Mutating a minibinder against a helix-turn-helix transcriptional regulator

The target is a helix-turn-helix transcriptional regulator from Eubacteriales.

Target sequence: MIDRILNLMKMRKVNGKQLTEKLELSNSAITDWKKGKAKPSTEAVIKLADYFGVTTDYILLGKEPAVTAEPQLTENEKEILELLHRFDERTQLKFLGRVEAIAMEMADYAAHKTPKSAAN

Starting binder: SDEELRLHEDVLREPAGIASRVRGNVRRARAAGDRADLARQETLLFITLVFYGFVAELHRAAQQ

Folding the sequences together gives this model.
Amino acid sequence: MIDRILNLMKMRKVNGKQLTEKLELSNSAITDWKKGKAKPSTEAVIKLADYFGVTTDYILLGKEPAVTAEPQLTENEKEILELLHRFDERTQLKFLGRVEAIAMEMADYAAHKTPKSAAN
Amino acid sequence: SDEELRLHEDVLREPAGIASRVRGNVRRARAAGDRADLARQETLLFITLVFYGFVAELHRAAQQ
């Protein structure tokens, strides 16, 4: 369990201070889990799963996300993926880059949305 | 090419239908208080709309 949490932190470039602050966990929570002094509570597991975008089963049991051999996709997700796959791989990568760029712009805009022009 | 333009036209018909269904799913997830499904449906809606715009740009470029 703890090894998977630490790997998710590394992949998402989140340190223990950022994680414990965002999830309202004690400052020592991750250290206590690493030492086996405590186990993550049910609430902590739910918060971690929600934060990292994984299932609670992945955190608890190491069950792989539905991204590998057997994707767990809804019908709408399958349909958009099928349309995307009709394009060559280069075009698919360009699309992913477009998505990333727009998502970054939206995040940047949200970070500056405090009334930047409303205070005359 | 005609094949490329045809592909774009076929694809551009489908995202609009998907977007409508996903918007319905967003409303239902929000009303149910299902935060995980809401996040999933909102992400899918975003991706669908970006995909539609992206293919429309490819289509315009292919017509030049």

Every structure here is computed, and every outcome is judged from those modelled interfaces rather than measured.

What happens when the binder's Leu7 goes to Ala, Asp10 to Glu and Thr48 to Lys? The candidate comes out far behind the starting design in the prediction, with no reliable placement on the target. On the binder's first helix, Leu7 originally rests against the target's Arg86 and Phe87, and Asp10 forms a salt bridge with Arg86. Thr48, on the second helix, grazes the target's Ile80. Lost hydrophobic cover or a charge beside Ile80 could be responsible, but the effects cannot be separated.

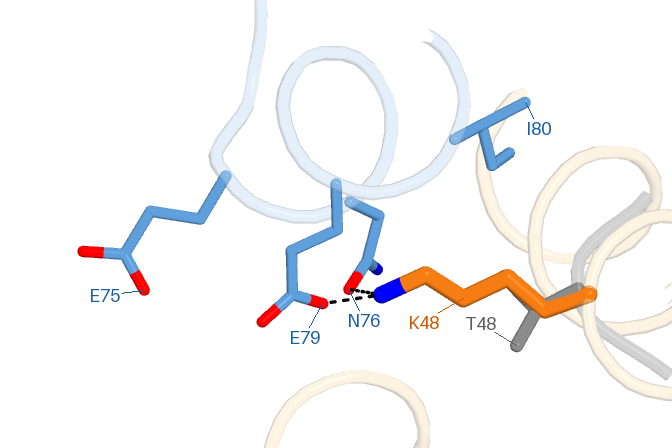
Thr48 to Lys near the target's Glu75, Asn76, Glu79 and Ile80, with the old side chain gray, the new one orange and target residues blue. Throughout, dashed lines are the polar contacts of just the one model drawn; only those that persist from model to model count as bonds in the text.

How does Ile18 to Val fare? It scores below the starting design. Both side chains reach from the first helix to the target's Glu79 and Ile80, so the contacts offer no clear explanation. Valine is a carbon smaller and may fill the space less well.

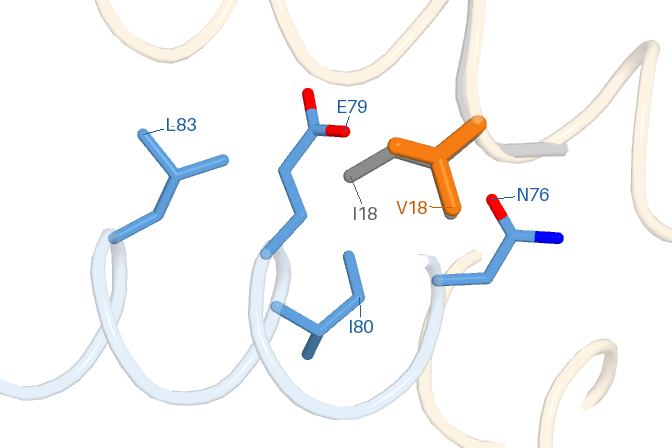
Ile18 to Val beside the target's Asn76, Glu79, Ile80 and Leu83.

What does Arg21 to Thr do? This candidate comes out behind in the prediction. The first-helix arginine hydrogen-bonds to the target's Asn76 and pairs with Glu79, whereas threonine only brushes Asn76. The binder's Asn25 picks up a hydrogen bond to Asn76, apparently too little to make up for the shorter reach.

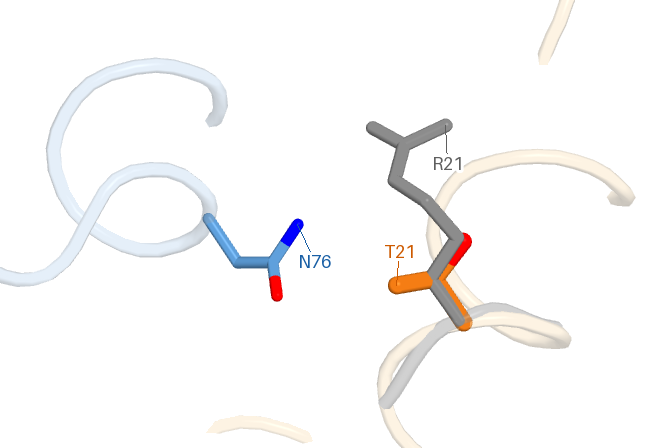
Arg21 to Thr by the target's Asn76, with the old binder laid onto the new pose.

What about Arg21 to Ala, Arg40 to Leu and Phe54 to Asn together? The candidate scores far below the starting design, and its position on the target is uncertain. Besides the polar contacts of Arg21, it gives up two second-helix side chains. Arg40 bonds to the backbone of the target's Gln72 and pairs with Glu77, while Phe54 lies against Thr91, Lys94 and Phe95. The replacements lack the charge or aromatic surface for those roles, though no single loss can be blamed.

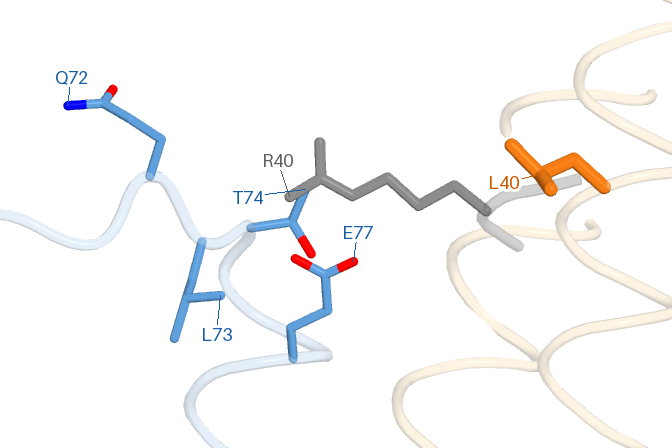
Arg40 to Leu near the target's Gln72, Leu73, Thr74 and Glu77, with the variant laid onto the earlier design's pose.

Where does Glu14 to Arg leave the binder? It comes out ahead in the prediction and becomes the working design. The first-helix glutamate touches the target's Leu83 but puts a negative charge near the equally negative Glu79. Arginine keeps the Leu83 contact, lies along Glu79 and forms a salt bridge with it. Turning repulsion into attraction is the likely reason for the gain.

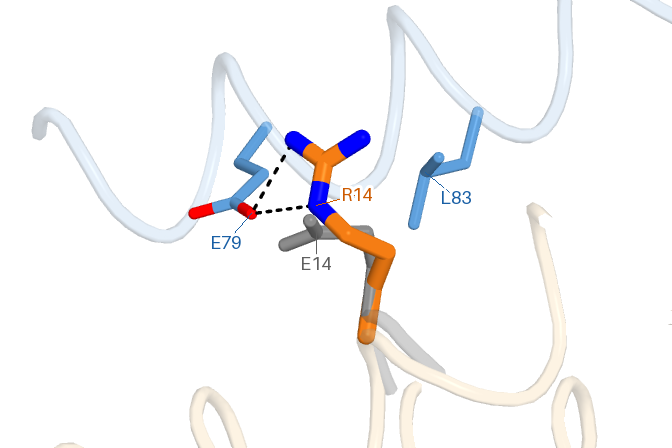
Glu14 to Arg beside the target's Glu79 and Leu83.

With Arg14 in place, what follows from Val50 to Thr? The result scores below the working design. Valine, on the second helix, nestles among the target's Phe95, Val99 and Ile102, and threonine keeps only Phe95. The binder's Arg14 also lies less closely against Glu79. Threonine has nearly the same shape as valine, but its hydroxyl probably suits this oily patch poorly.

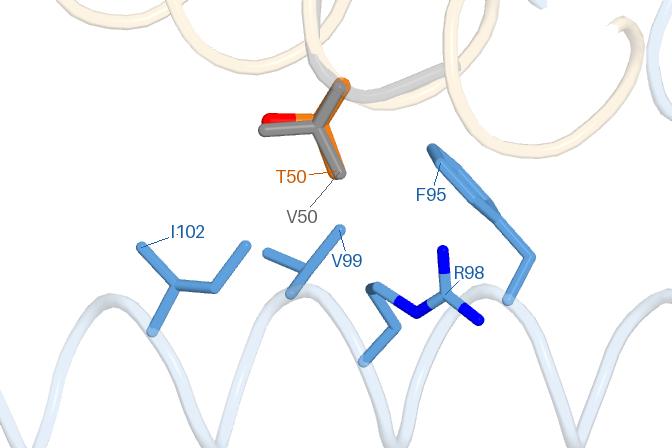
Val50 to Thr among the target's Phe95, Arg98, Val99 and Ile102, with the old binder laid onto the new pose.

How do Asp10 to Glu, Ile18 to Ala and Phe51 to Met work as a set? They come out far behind in the prediction, which finds no dependable arrangement for the complex. In the working design, Phe51 extends from the second helix into the target's Leu83, Leu84, Phe87 and Phe95. Flexible methionine may fill that hollow less well, alanine offers Glu79 and Ile80 little surface, and glutamate lengthens the partner of Arg86. Any of these could contribute.

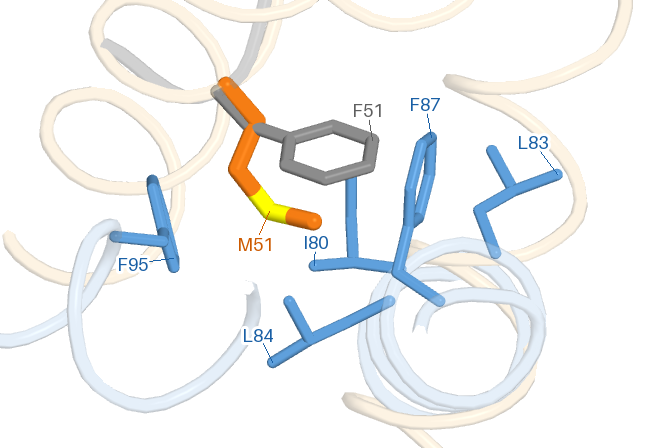
Phe51 to Met among the target's Ile80, Leu83, Leu84, Phe87 and Phe95, with the variant laid onto the earlier design's pose.

And Leu7 to Asp, Arg14 to Ile and Asn25 to Tyr? This candidate scores far below the working design and has no trustworthy modelled pose. It puts a charge where leucine meets the target's Arg86 and Phe87, removes the Arg14 partner of Glu79, and adds a large ring where Asn25 skims Asn76. The share of each first-helix mutation is unknown.

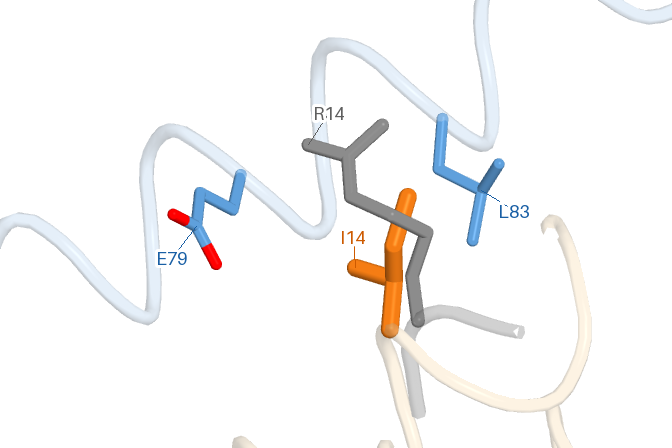
Arg14 to Ile near the target's Glu79 and Leu83.

What comes of Pro15 to Leu, Ile18 to Val and Gly53 to Asp? The combination comes out ahead in the prediction, and all three mutations enter the working design. Pro15 has by now no consistent target contact, while leucine settles against the target's Leu83. Val18 still meets Glu79 and Ile80, and position 53, on the second helix, has no lasting contact before or after. The binder's Ile47 loses touch with Phe95. Added hydrophobic contact may help, as may replacing proline and glycine, which both tend to destabilize helices. None of the mutations can take the credit alone, and Val18 by itself scored below the starting design.

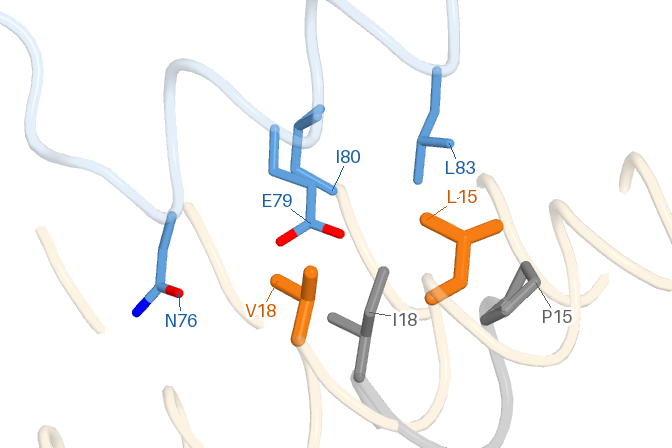
Ile18 to Val and Pro15 to Leu facing the target's Asn76, Glu79, Ile80 and Leu83.

What is the effect of then changing Asp53 to Asn? The candidate scores about level with the working design, which keeps Asp53. Neither side chain holds a steady contact with the target, so the negative charge here seems to matter little.

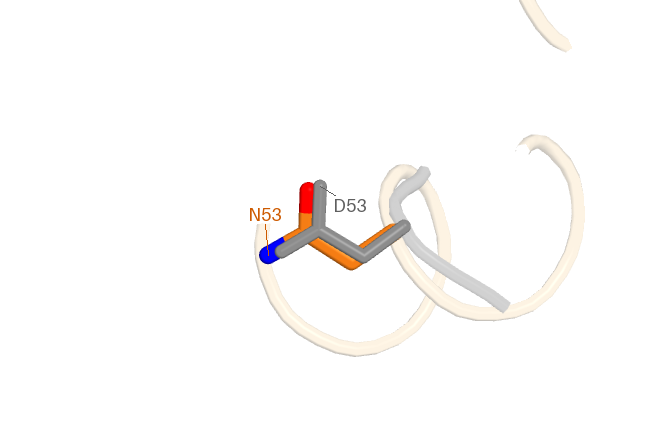
Asp53 to Asn, with no target residue close enough to be drawn.

How does the binder respond to Val55 to Trp? It comes out far behind in the prediction. Both residues touch the target's Phe87 from the second helix, but with tryptophan the first helix loses contacts: Leu7 with Arg86, His8 with Phe87 and Val11 with Leu83. The binder's Ile47 regains Phe95 and Asp53 pairs with Arg98, without making up the difference. The bulky ring probably crowds the first helix away from the target.

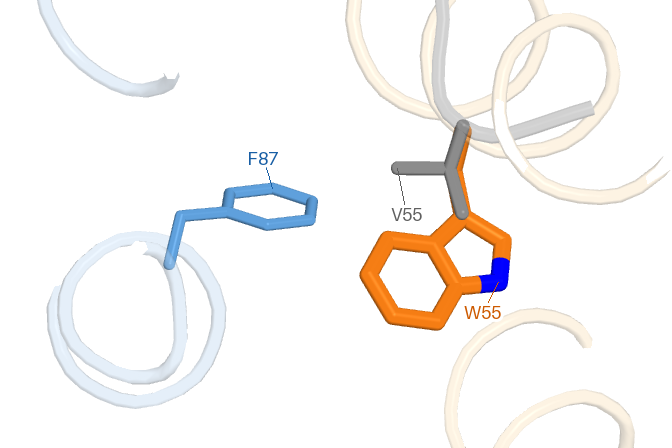
Val55 to Trp against the target's Phe87.

What if Arg40 goes to Lys, Leu44 to Phe and Glu57 to Leu? This second-helix set scores below the working design. Lys40 only grazes the target's Thr74 and Glu77, giving up arginine's salt bridge and its bond to the Gln72 backbone. Phe44 adds Ile80 to leucine's contacts with Asn76 and Glu77, but Leu57 cannot form glutamate's salt bridge with Arg98. The polar losses plausibly outweigh the added surface, though the mutations are not separated here.

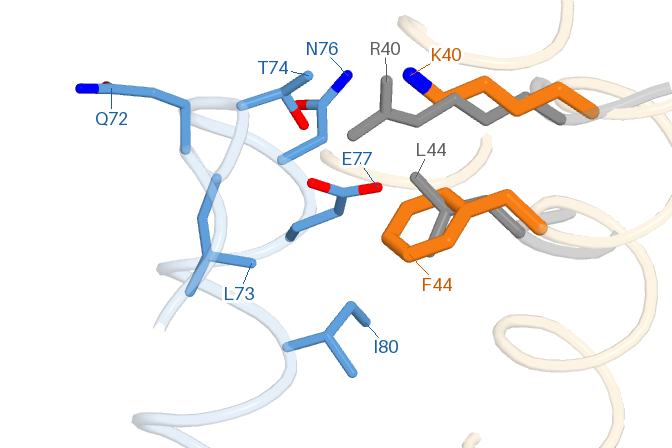
Leu44 to Phe and Arg40 to Lys near the target's Gln72, Thr74, Asn76, Glu77 and Ile80.

What does Leu44 to Lys do by itself? It comes out behind in the prediction. Lysine forms a salt bridge with the target's Glu77 but loses leucine's contact with Asn76. Meanwhile the binder's Arg40 lets go of both Glu77 and the Gln72 backbone, and Thr48 parts from Ile80. The new charge seems to compete with Arg40 for the same partner.

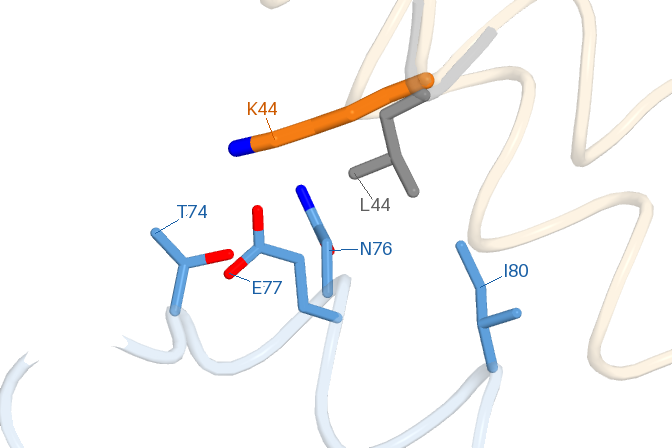
Leu44 to Lys beside the target's Thr74, Asn76, Glu77 and Ile80.

Where does Phe54 to Trp land? It scores below the working design. Phenylalanine fits against the target's Thr91, Lys94, Phe95 and Arg98, while tryptophan retains only Phe95 and Arg98. The larger ring apparently cannot sit the same way.

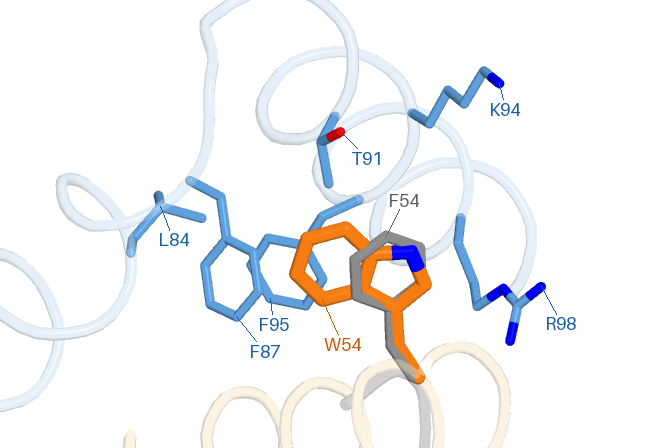
Phe54 to Trp near the target's Phe87, Thr91, Lys94, Phe95 and Arg98.

How about Val50 to Phe? This mutation comes out behind in the prediction. Both residues contact the target's Phe95, Arg98, Val99 and Ile102, so the contacts do not explain the drop. Taken with the threonine result, it suggests a site that prefers a side chain both compact and nonpolar.

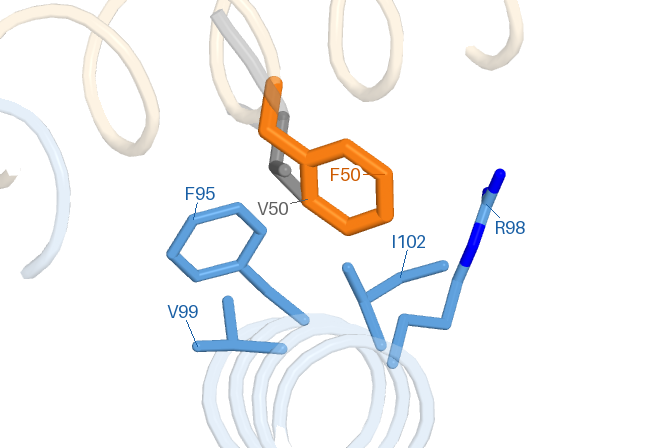
Val50 to Phe among the target's Phe95, Arg98, Val99 and Ile102.

What happens with Arg21 to Glu? The candidate comes out roughly even in the prediction, and the working design keeps Arg21. Glutamate gives up the hydrogen bond to the target's Asn76 and the salt bridge with Glu79, yet still rests against Asn76. Since the shorter threonine fell behind, reach may matter more than charge here, although threonine was tried in an earlier design.

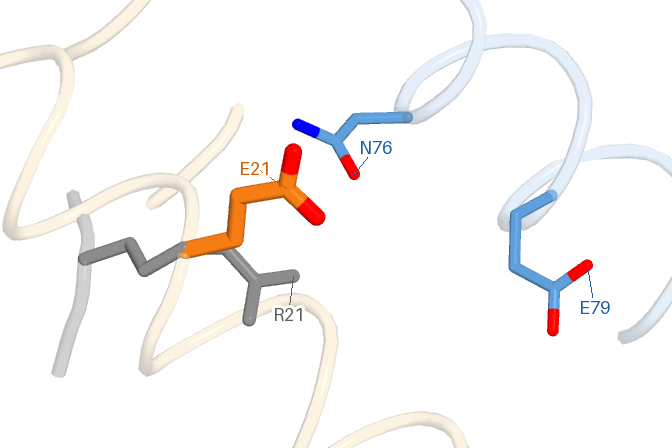
Arg21 to Glu beside the target's Asn76 and Glu79.

The best design overall carries Glu14 to Arg, Pro15 to Leu, Ile18 to Val and Gly53 to Asp. It scores far above the starting design, and its interface is predicted with confidence.

Final binder: SDEELRLHEDVLRRLAGVASRVRGNVRRARAAGDRADLARQETLLFITLVFYDFVAELHRAAQQ

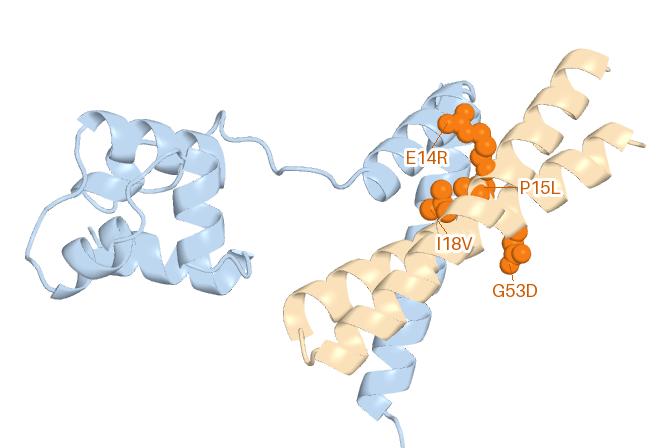
The whole final complex, with the target pale blue, the binder pale orange and side chains that differ from the start as orange spheres.

What does this target want from a binder? The predictions favor a closely fitted hydrophobic center. The binder's Phe51 sits among the target's Leu83, Leu84, Phe87 and Phe95, with Leu7, Val11, Leu15, Val55 and Leu58 covering Leu83 or Phe87. Farther along, Phe54 and compact, nonpolar Val50 meet the stretch around the target's Phe95, and Phe46 reaches Ile102 and Met106.

Around that center, the predictions favor complementary charges, most clearly arginine at binder position 14, which in the final model pairs with the target's Glu79 and Glu82. The best design also keeps Arg40 for the target's Glu77 and Gln72 backbone, Asp10 for Arg86 and Glu57 for Arg98, though none of these is tested alone. Binder position 21 seems to need length more than a particular charge, and position 53 accepts Asp or Asn. The predictions argue against an acid at binder position 14, a competing lysine at 44, a polar group at 50, and larger aromatic side chains at 50, 54 and especially 55.